The target, a riboflavin kinase from candidate-phyla bacteria: MKFRRKVYHGSKIGRKIGFPTINLNIRHFDEHHGHGVYICRIAISGEHHNGLLYFGPKMNHPGNVLEIYIQNFHRTIYGQWISFEVGKKIRKAMTFKTTDSLKKQIQKDLEQGLIRI

The starting binder, a nanobody: QVQLVESGGGLVQAGGSLKVSCAASGRTISGYNMAWFRQAPGKEREFVSGISTNGRTKYADSVKGRFTISRDNTKNTVSLQMDSLKPEDTAVYYCAAFKEWYPLGSFVLDDAYWGQGTQVTVSS

A model of the two together, with the target as the first chain:
Amino acid sequence: MKFRRKVYHGSKIGRKIGFPTINLNIRHFDEHHGHGVYICRIAISGEHHNGLLYFGPKMNHPGNVLEIYIQNFHRTIYGQWISFEVGKKIRKAMTFKTTDSLKKQIQKDLEQGLIRI
Amino acid sequence: QVQLVESGGGLVQAGGSLKVSCAASGRTISGYNMAWFRQAPGKEREFVSGISTNGRTKYADSVKGRFTISRDNTKNTVSLQMDSLKPEDTAVYYCAAFKEWYPLGSFVLDDAYWGQGTQVTVSS
Repeated sequence: MKFRRKVYHGSKIGRKIGFPTINLNIRHFDEHHGHGVYICRIAISGEHHNGLLYFGPKMNHPGNVLEIYIQNFHRTIYGQWISFEVGKKIRKAMTFKTTDSLKKQIQKDLEQGLIRI
Repeated sequence: QVQLVESGGGLVQAGGSLKVSCAASGRTISGYNMAWFRQAPGKEREFVSGISTNGRTKYADSVKGRFTISRDNTKNTVSLQMDSLKPEDTAVYYCAAFKEWYPLGSFVLDDAYWGQGTQVTVSS
């Protein structure tokens, strides 16, 4: 299913560890999607990108968030509109011992998304 | 640096109630998100409940409606009221203090301050 949403700021810590994220409005996303991490494809200005989407709770936010990491993407797009297509759920949110293990899992998630395509 | 000490664990029968508390020292917790995690024998440490700097609460699905987290920044404490306890709630309960929630809903253990834990045992 395709969505078109305005881009808001993501996590500062994500940028610091090399995995910057964007946040999007959650309107109507929960009608067919549970909490978790999904593969997604993102269209920005006619360019196509692979990414990971998280839907679920965040401690300092009322309710759920919709958060995307766009693979190999470094441009600032806050305030812009993007399109994205949600793929399969690949896992639940996880707890990690170190930031390095989180980074390795994100790399594994992206590889898993490529294999399934 | 934040030091955390849990208390209030013990043995309780199924259906009973127990309150665990976490006392912080070294720094005020007003600037920290606080959480309870638990670890049963042979299992990974799992999230139970959290409370943000702004007082927003979050609960794991397995404890929603039964557990209540609260914080008292004046007393520098965080508490977890556990009602309708089940044998599956048996675990060591750990208090955590942290500032950041990582990308994709992630929590990173080594970036939090941890207490030593308090044992909660629920018998049938």

The site spanned the target's Pro57–Pro62 loop, a largely hydrophobic pocket around Leu52, Tyr54 and Ile106, a patch at Ile13 and Ile17, and the Met94–Lys97 backbone. The binder's CDR3 covered most of it, while CDR1 and CDR2 met the loop.

Every structure and binding effect here was computed, not measured. Numbering runs sequentially along each chain rather than by an antibody scheme. Each variant was built on the best design so far, the parent, and only improvements were carried forward.

## Variant 1

Ser52→Asp/Leu104→Phe changed a serine against target Met59 and a leucine in the pocket. Predicted target engagement improved, making this the parent. Asp52 hydrogen-bonded to the target's Asn60 backbone, while Phe104 kept the pocket contacts and added target Tyr69. Either the new bond or a better-filled pocket could explain the gain.

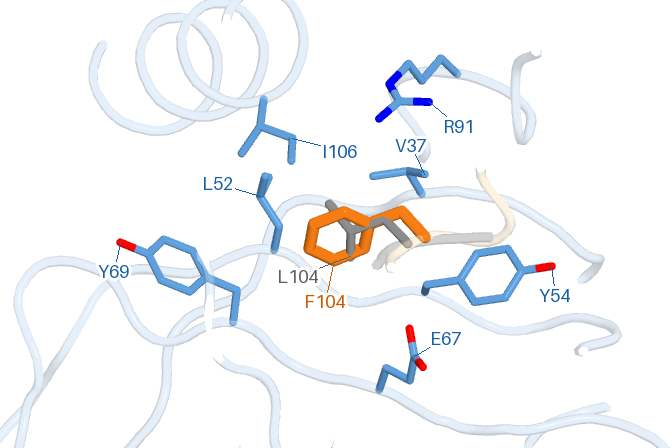
Leu104→Phe, old side chain gray and new orange, with target residues including Leu52, Tyr54 and Tyr69 in blue. Only one of the repeated predictions is pictured each time, with dashes for its possible hydrogen bonds; some don't hold up in repeat predictions, and the text doesn't count them.

## Variant 2

Phe107→Met/Leu109→Asn replaced residues that paired with the target's backbone and touched its Thr95. In sum, the change was predicted to be neutral. Both newcomers kept the backbone hydrogen bonds, which may matter more here than the side chains.

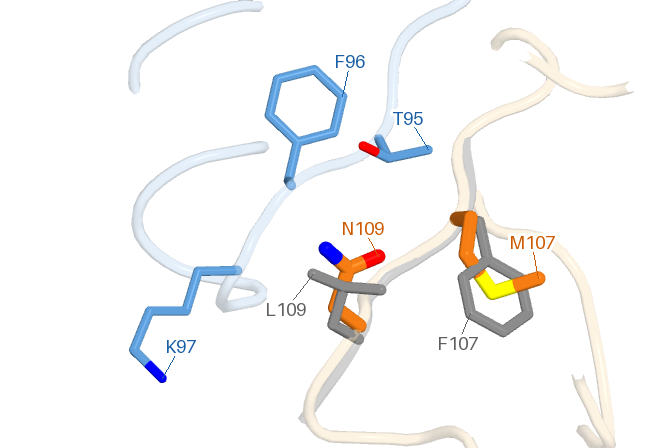
Phe107→Met/Leu109→Asn beside target Thr95, Phe96 and Lys97.

## Variant 3

In Gly50→Ser/Ser106→Asn, the glycine had grazed target Met59 and the serine had rested against target Phe96 and Leu102. The pair was modelled as sharply affinity-lowering. Ser50 added little, while Asn106 gained hydrogen bonds to target Arg91 and Met94. Binder Trp101 and Pro103 lost contacts, hinting that extra bulk displaced CDR3.

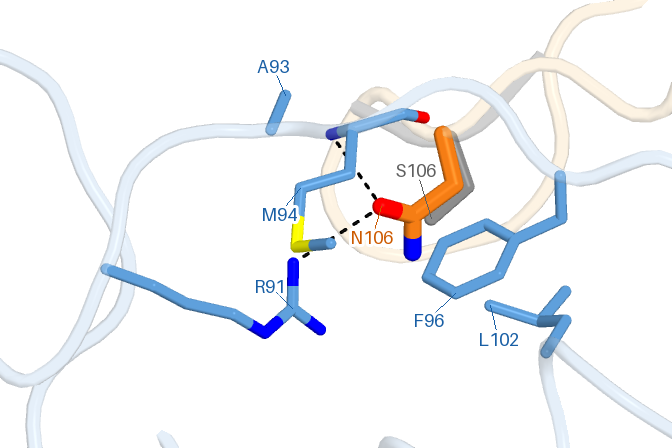
Ser106→Asn among target Arg91, Met94, Phe96 and Leu102.

## Variant 4

Gly105→Asp/Ser106→Asp altered that same serine and a glycine that brushed target Tyr54. Judged against the parent, predicted binding was greatly diminished. Asp105 met target Tyr54 and Lys58, and Asp106 formed a salt bridge with target Arg91, but binder Phe104 lost target Tyr69 and Ile106. Burying charges and disturbing the pocket probably outweighed the bridge.

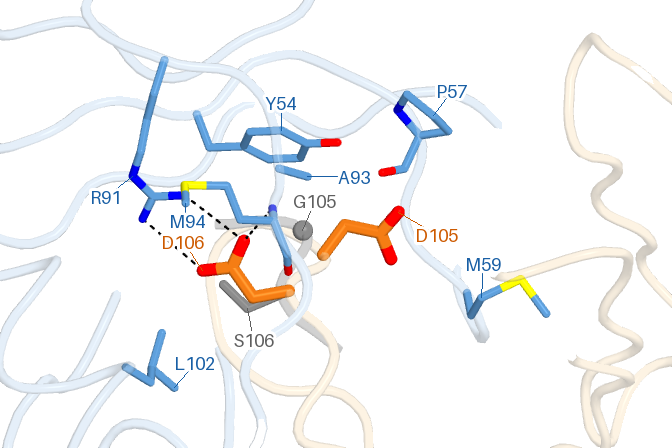
Gly105→Asp/Ser106→Asp near target Tyr54, Arg91 and Met94.

## Variant 5

Phe104→Tyr/Ser106→Phe/Phe107→Ile changed the pocket ring, the serine by target Leu102 and the ring on target Thr95. Versus the parent, computed binding was far weaker. No reliable bound arrangement emerged, so crowding at binder position 106 is only a guess.

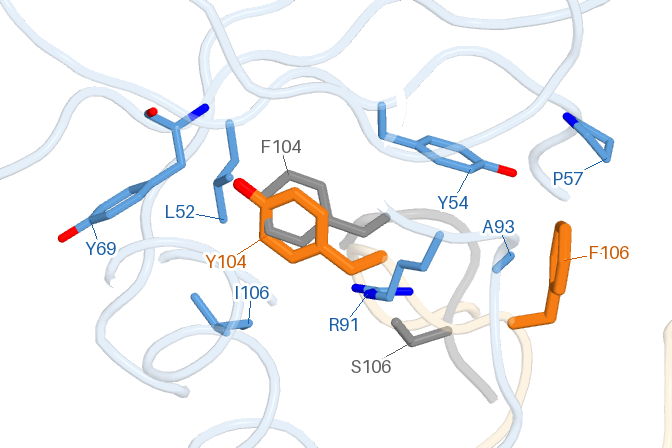
Phe104→Tyr/Ser106→Phe with target Leu52, Tyr54 and Arg91.

## Variant 6

Tyr102→Glu/Phe107→Ser removed a tyrosine lying across target Ile13, Ile17, Thr99 and Leu102, plus the ring on target Thr95. Introducing them brought a steep decline in predicted binding. The binder could not be placed with confidence. Glutamate was plausibly a poor match for that greasy patch.

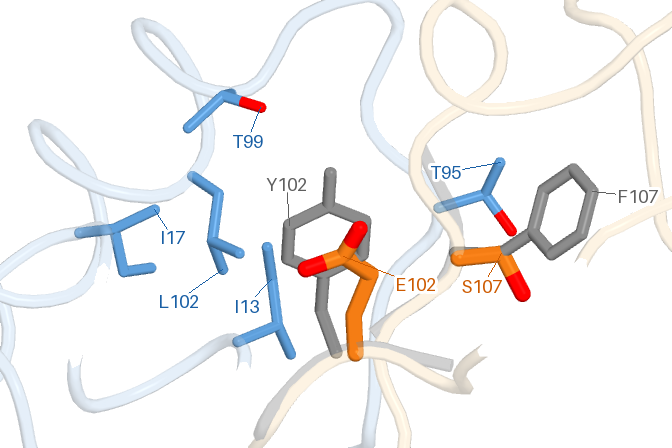
Tyr102→Glu/Phe107→Ser with target Ile13, Ile17 and Thr95.

## Variant 7

Phe98→Val/Phe104→Lys/Phe107→Tyr replaced rings touching the target's Met59, pocket and Thr95, respectively. Modelled engagement fell drastically. The complex was too uncertain to interpret, though a charged lysine in a hydrophobic pocket was a likely liability.

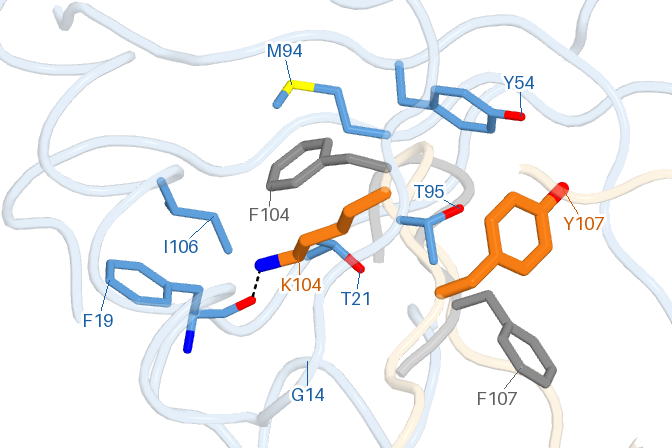
Phe104→Lys/Phe107→Tyr with target Tyr54, Thr95 and Ile106.

## Variant 8

Before Arg56→Gly/Val108→Ile, the arginine touched target Pro62, and the valine target Thr98 and Thr99. The prediction amounted to a neutral change. Gly56 made no lasting contact, while Ile108 added target Phe96 and Leu102. Perhaps loss and gain cancelled, or neither mattered much.

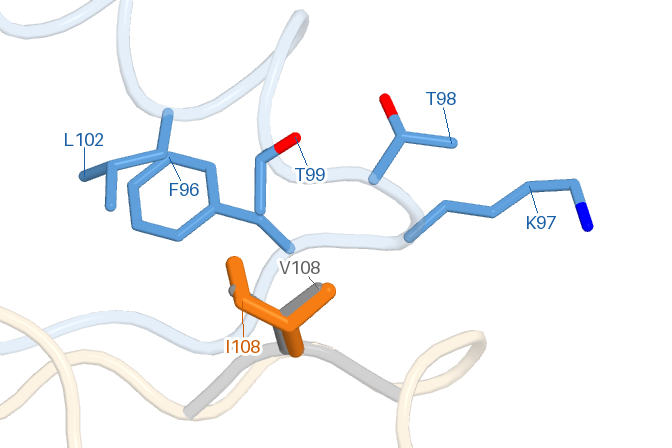
Val108→Ile beside target Phe96, Thr98, Thr99 and Leu102.

## Variant 9

Tyr102→Phe/Ser106→Arg changed the tyrosine on the target's Ile13 patch and the serine against its Phe96. The variant was computed to be severely affinity-lowering. It yielded no trustworthy contacts, but bulky arginine seemed a likelier cause than the tyrosine's missing hydroxyl.

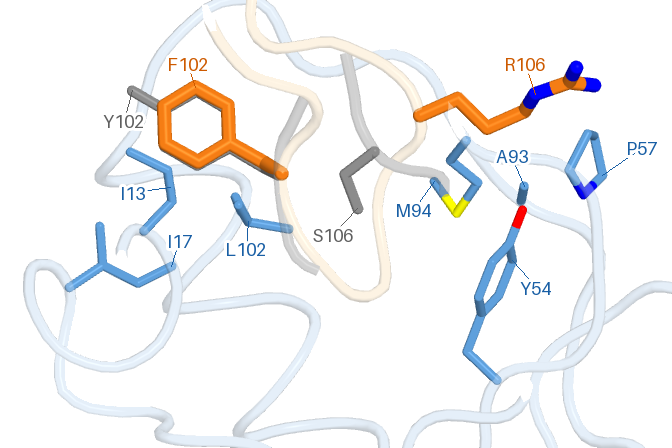
Tyr102→Phe/Ser106→Arg with target Ile13, Ile17, Tyr54 and Met94.

## Variant 10

Val108→Leu/Leu109→Ser/Asp110→Gly altered the stretch along target Thr95–Thr99, where the aspartate formed a salt bridge with Lys97. Judged against the parent, it diminished predicted binding. The backbone bonds survived and Leu108 reached target Leu102, but the packing and salt bridge at target Lys97 vanished, possibly explaining the drop.

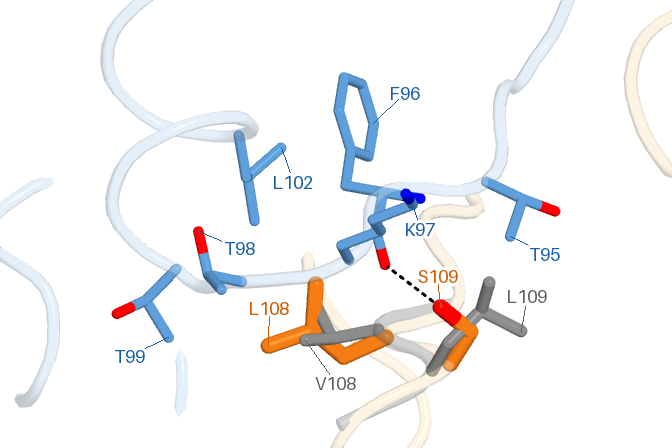
Val108→Leu/Leu109→Ser along target Thr95–Thr99 and Leu102.

## Variant 11

Phe104→Gly/Val108→Leu replaced the pocket ring and the valine on target Thr98 and Thr99. Next to the parent, modelled binding was much weaker. Leu108 gained contacts, but Gly104 only skimmed the pocket, making the emptied space the likely cause.

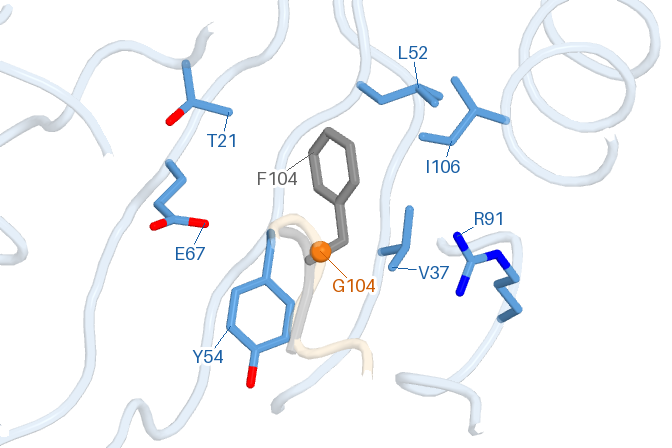
Phe104→Gly among target Leu52, Tyr54, Glu67 and Ile106.

## Variant 12

Ser106→Tyr/Phe107→Ser/Leu109→Gln changed residues lining target Met94–Lys97. Introducing these swaps produced a large decline in expected binding. No dependable structure of the complex resulted. Tyrosine may have been too big, though lost hydrophobic packing could also have contributed.

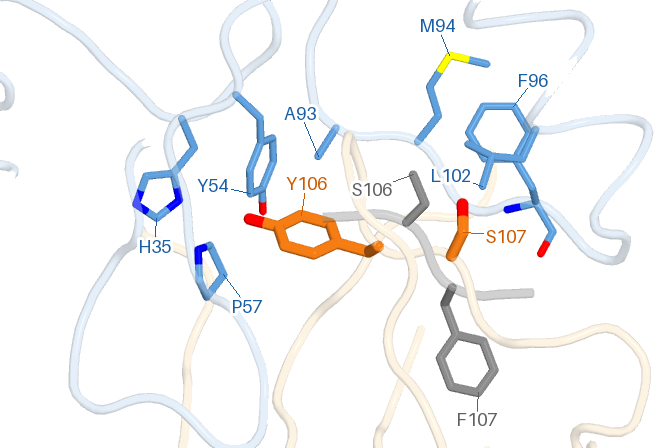
Ser106→Tyr/Phe107→Ser with target Tyr54, Met94 and Phe96.

## Variant 13

Ser106→Arg/Asp110→Glu exchanged the serine on target Phe96 and Leu102 and the aspartate paired with target Lys97. Predicted engagement was greatly reduced. Arg106 touched target Ala93 instead, and Glu110 reached target Thr98 and Thr99 but lost the salt bridge. Both side chains may have been too long for the original fit.

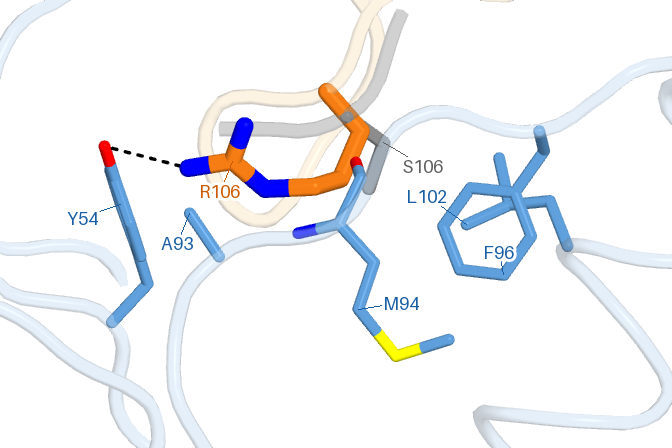
Ser106→Arg near target Ala93, Phe96 and Leu102.

## Variant 14

Asp52→Tyr/Asp111→Thr replaced one aspartate bonded to the target's Asn60 backbone and another that hardly reached its Thr99. Overall, it was a predicted setback. Thr111 stayed peripheral, and Tyr52 held only target Met59. Binder Asn33 also lost its bond to target Asn60, and binder Asp110 its salt bridge, suggesting weakened polar anchoring.

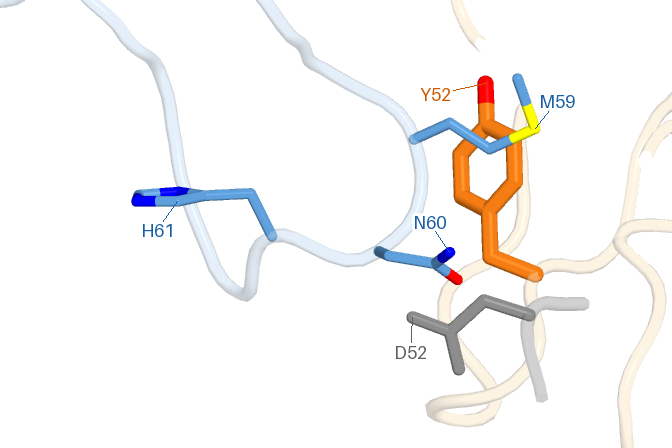
Asp52→Tyr beside target Met59, Asn60 and His61.

## Variant 15

Lys58→Phe/Trp101→Met changed two binder residues on target Met59. The lysine also bonded to the target's His61 backbone, and the tryptophan touched the target's own Lys58. The pair was predicted to be affinity-enhancing and became the parent. Phe58 spread across target Pro57, Lys58 and Met59, while Met101 stayed on Met59 and binder Thr53 gained a hydrogen bond to target Asn60. Snugger packing around the loop may have helped, though neither swap was tested alone.

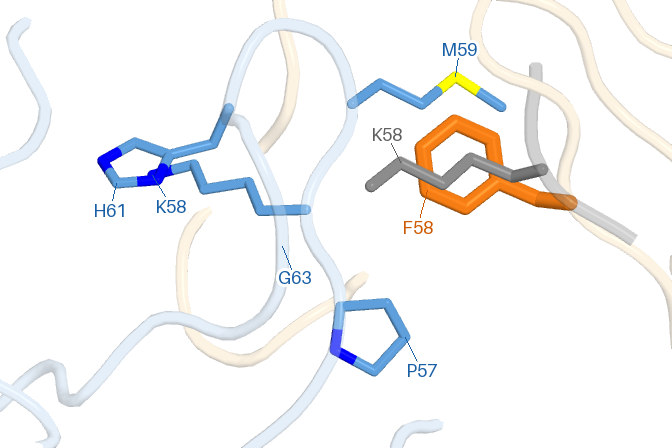
Binder Lys58→Phe against target Pro57, Lys58 and Met59.

## Variant 16

In Thr53→Arg/Glu100→Tyr, the threonine had bonded to target Asn60 and the glutamate had grazed target Ile13. Judged against the parent, computed binding was essentially unchanged. Tyr100 settled onto Ile13, but binder positions 33 and 53 lost their bonds to Asn60, perhaps an even trade.

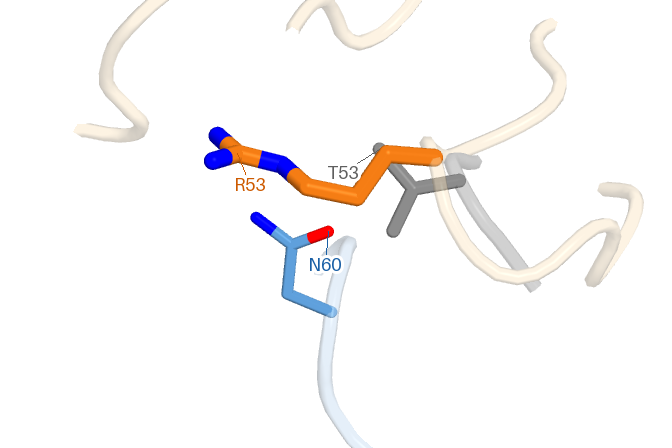
Thr53→Arg next to target Asn60.

## Variant 17

Arg56→Gln/Phe98→Leu/Glu100→Tyr replaced an arginine on target His61 and Pro62, a phenylalanine now without stable contact, and the glutamate near target Ile13. Versus the parent, predicted binding was stronger, and the swaps were kept. Gln56 hydrogen-bonded to the target backbone at His61 and Gly63, Leu98 met target Met59, and Tyr100 covered Ile13. Any of these could have contributed.

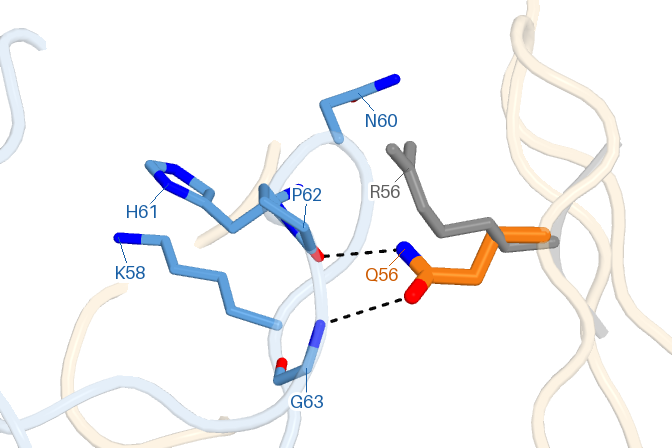
Arg56→Gln beside target His61, Pro62 and Gly63.

## The final design

Variant 17 was the best overall, carrying Ser52→Asp/Arg56→Gln/Lys58→Phe/Phe98→Leu/Glu100→Tyr/Trp101→Met/Leu104→Phe. It was predicted to bind far better than the start, with a confidently modelled interface.

Its sequence: QVQLVESGGGLVQAGGSLKVSCAASGRTISGYNMAWFRQAPGKEREFVSGIDTNGQTFYADSVKGRFTISRDNTKNTVSLQMDSLKPEDTAVYYCAALKYMYPFGSFVLDDAYWGQGTQVTVSS

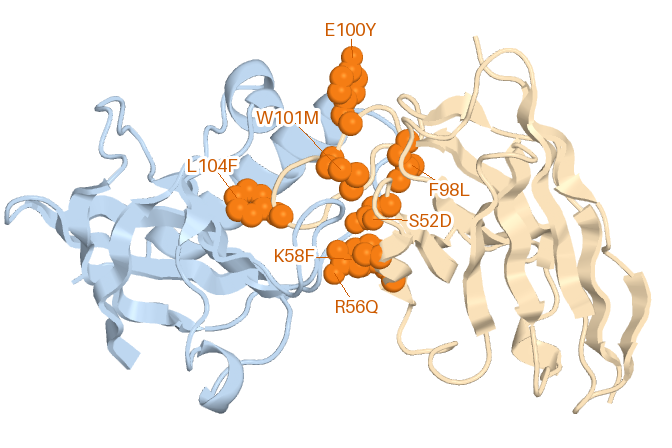
The final complex, target pale blue and binder pale orange, with side chains changed from the start as orange spheres.

## What this target wants

The predictions favored a hydrophobic CDR3 core: binder Phe104 in the pocket, Tyr102 on the target's Ile13 patch, and small Gly105 and Ser106 alongside. Every variant that enlarged position 106 fared far worse, even with new polar bonds, as did those with glycine, lysine or tyrosine at 104, although all carried other swaps too.

Binder positions 107, 109 and 110 paired with the target's backbone. Side chains at 107 and 109 had some latitude, but every variant that lost Asp110's salt bridge to target Lys97 fell behind.

At the target's loop, the predictions favored nonpolar binder side chains at 58, 98 and 101 around Met59, with hydrogen bonds from binder Asn33, Asp52, Thr53 and Gln56. They argued against emptying the pocket, crowding its edge or putting charge on the hydrophobic surfaces.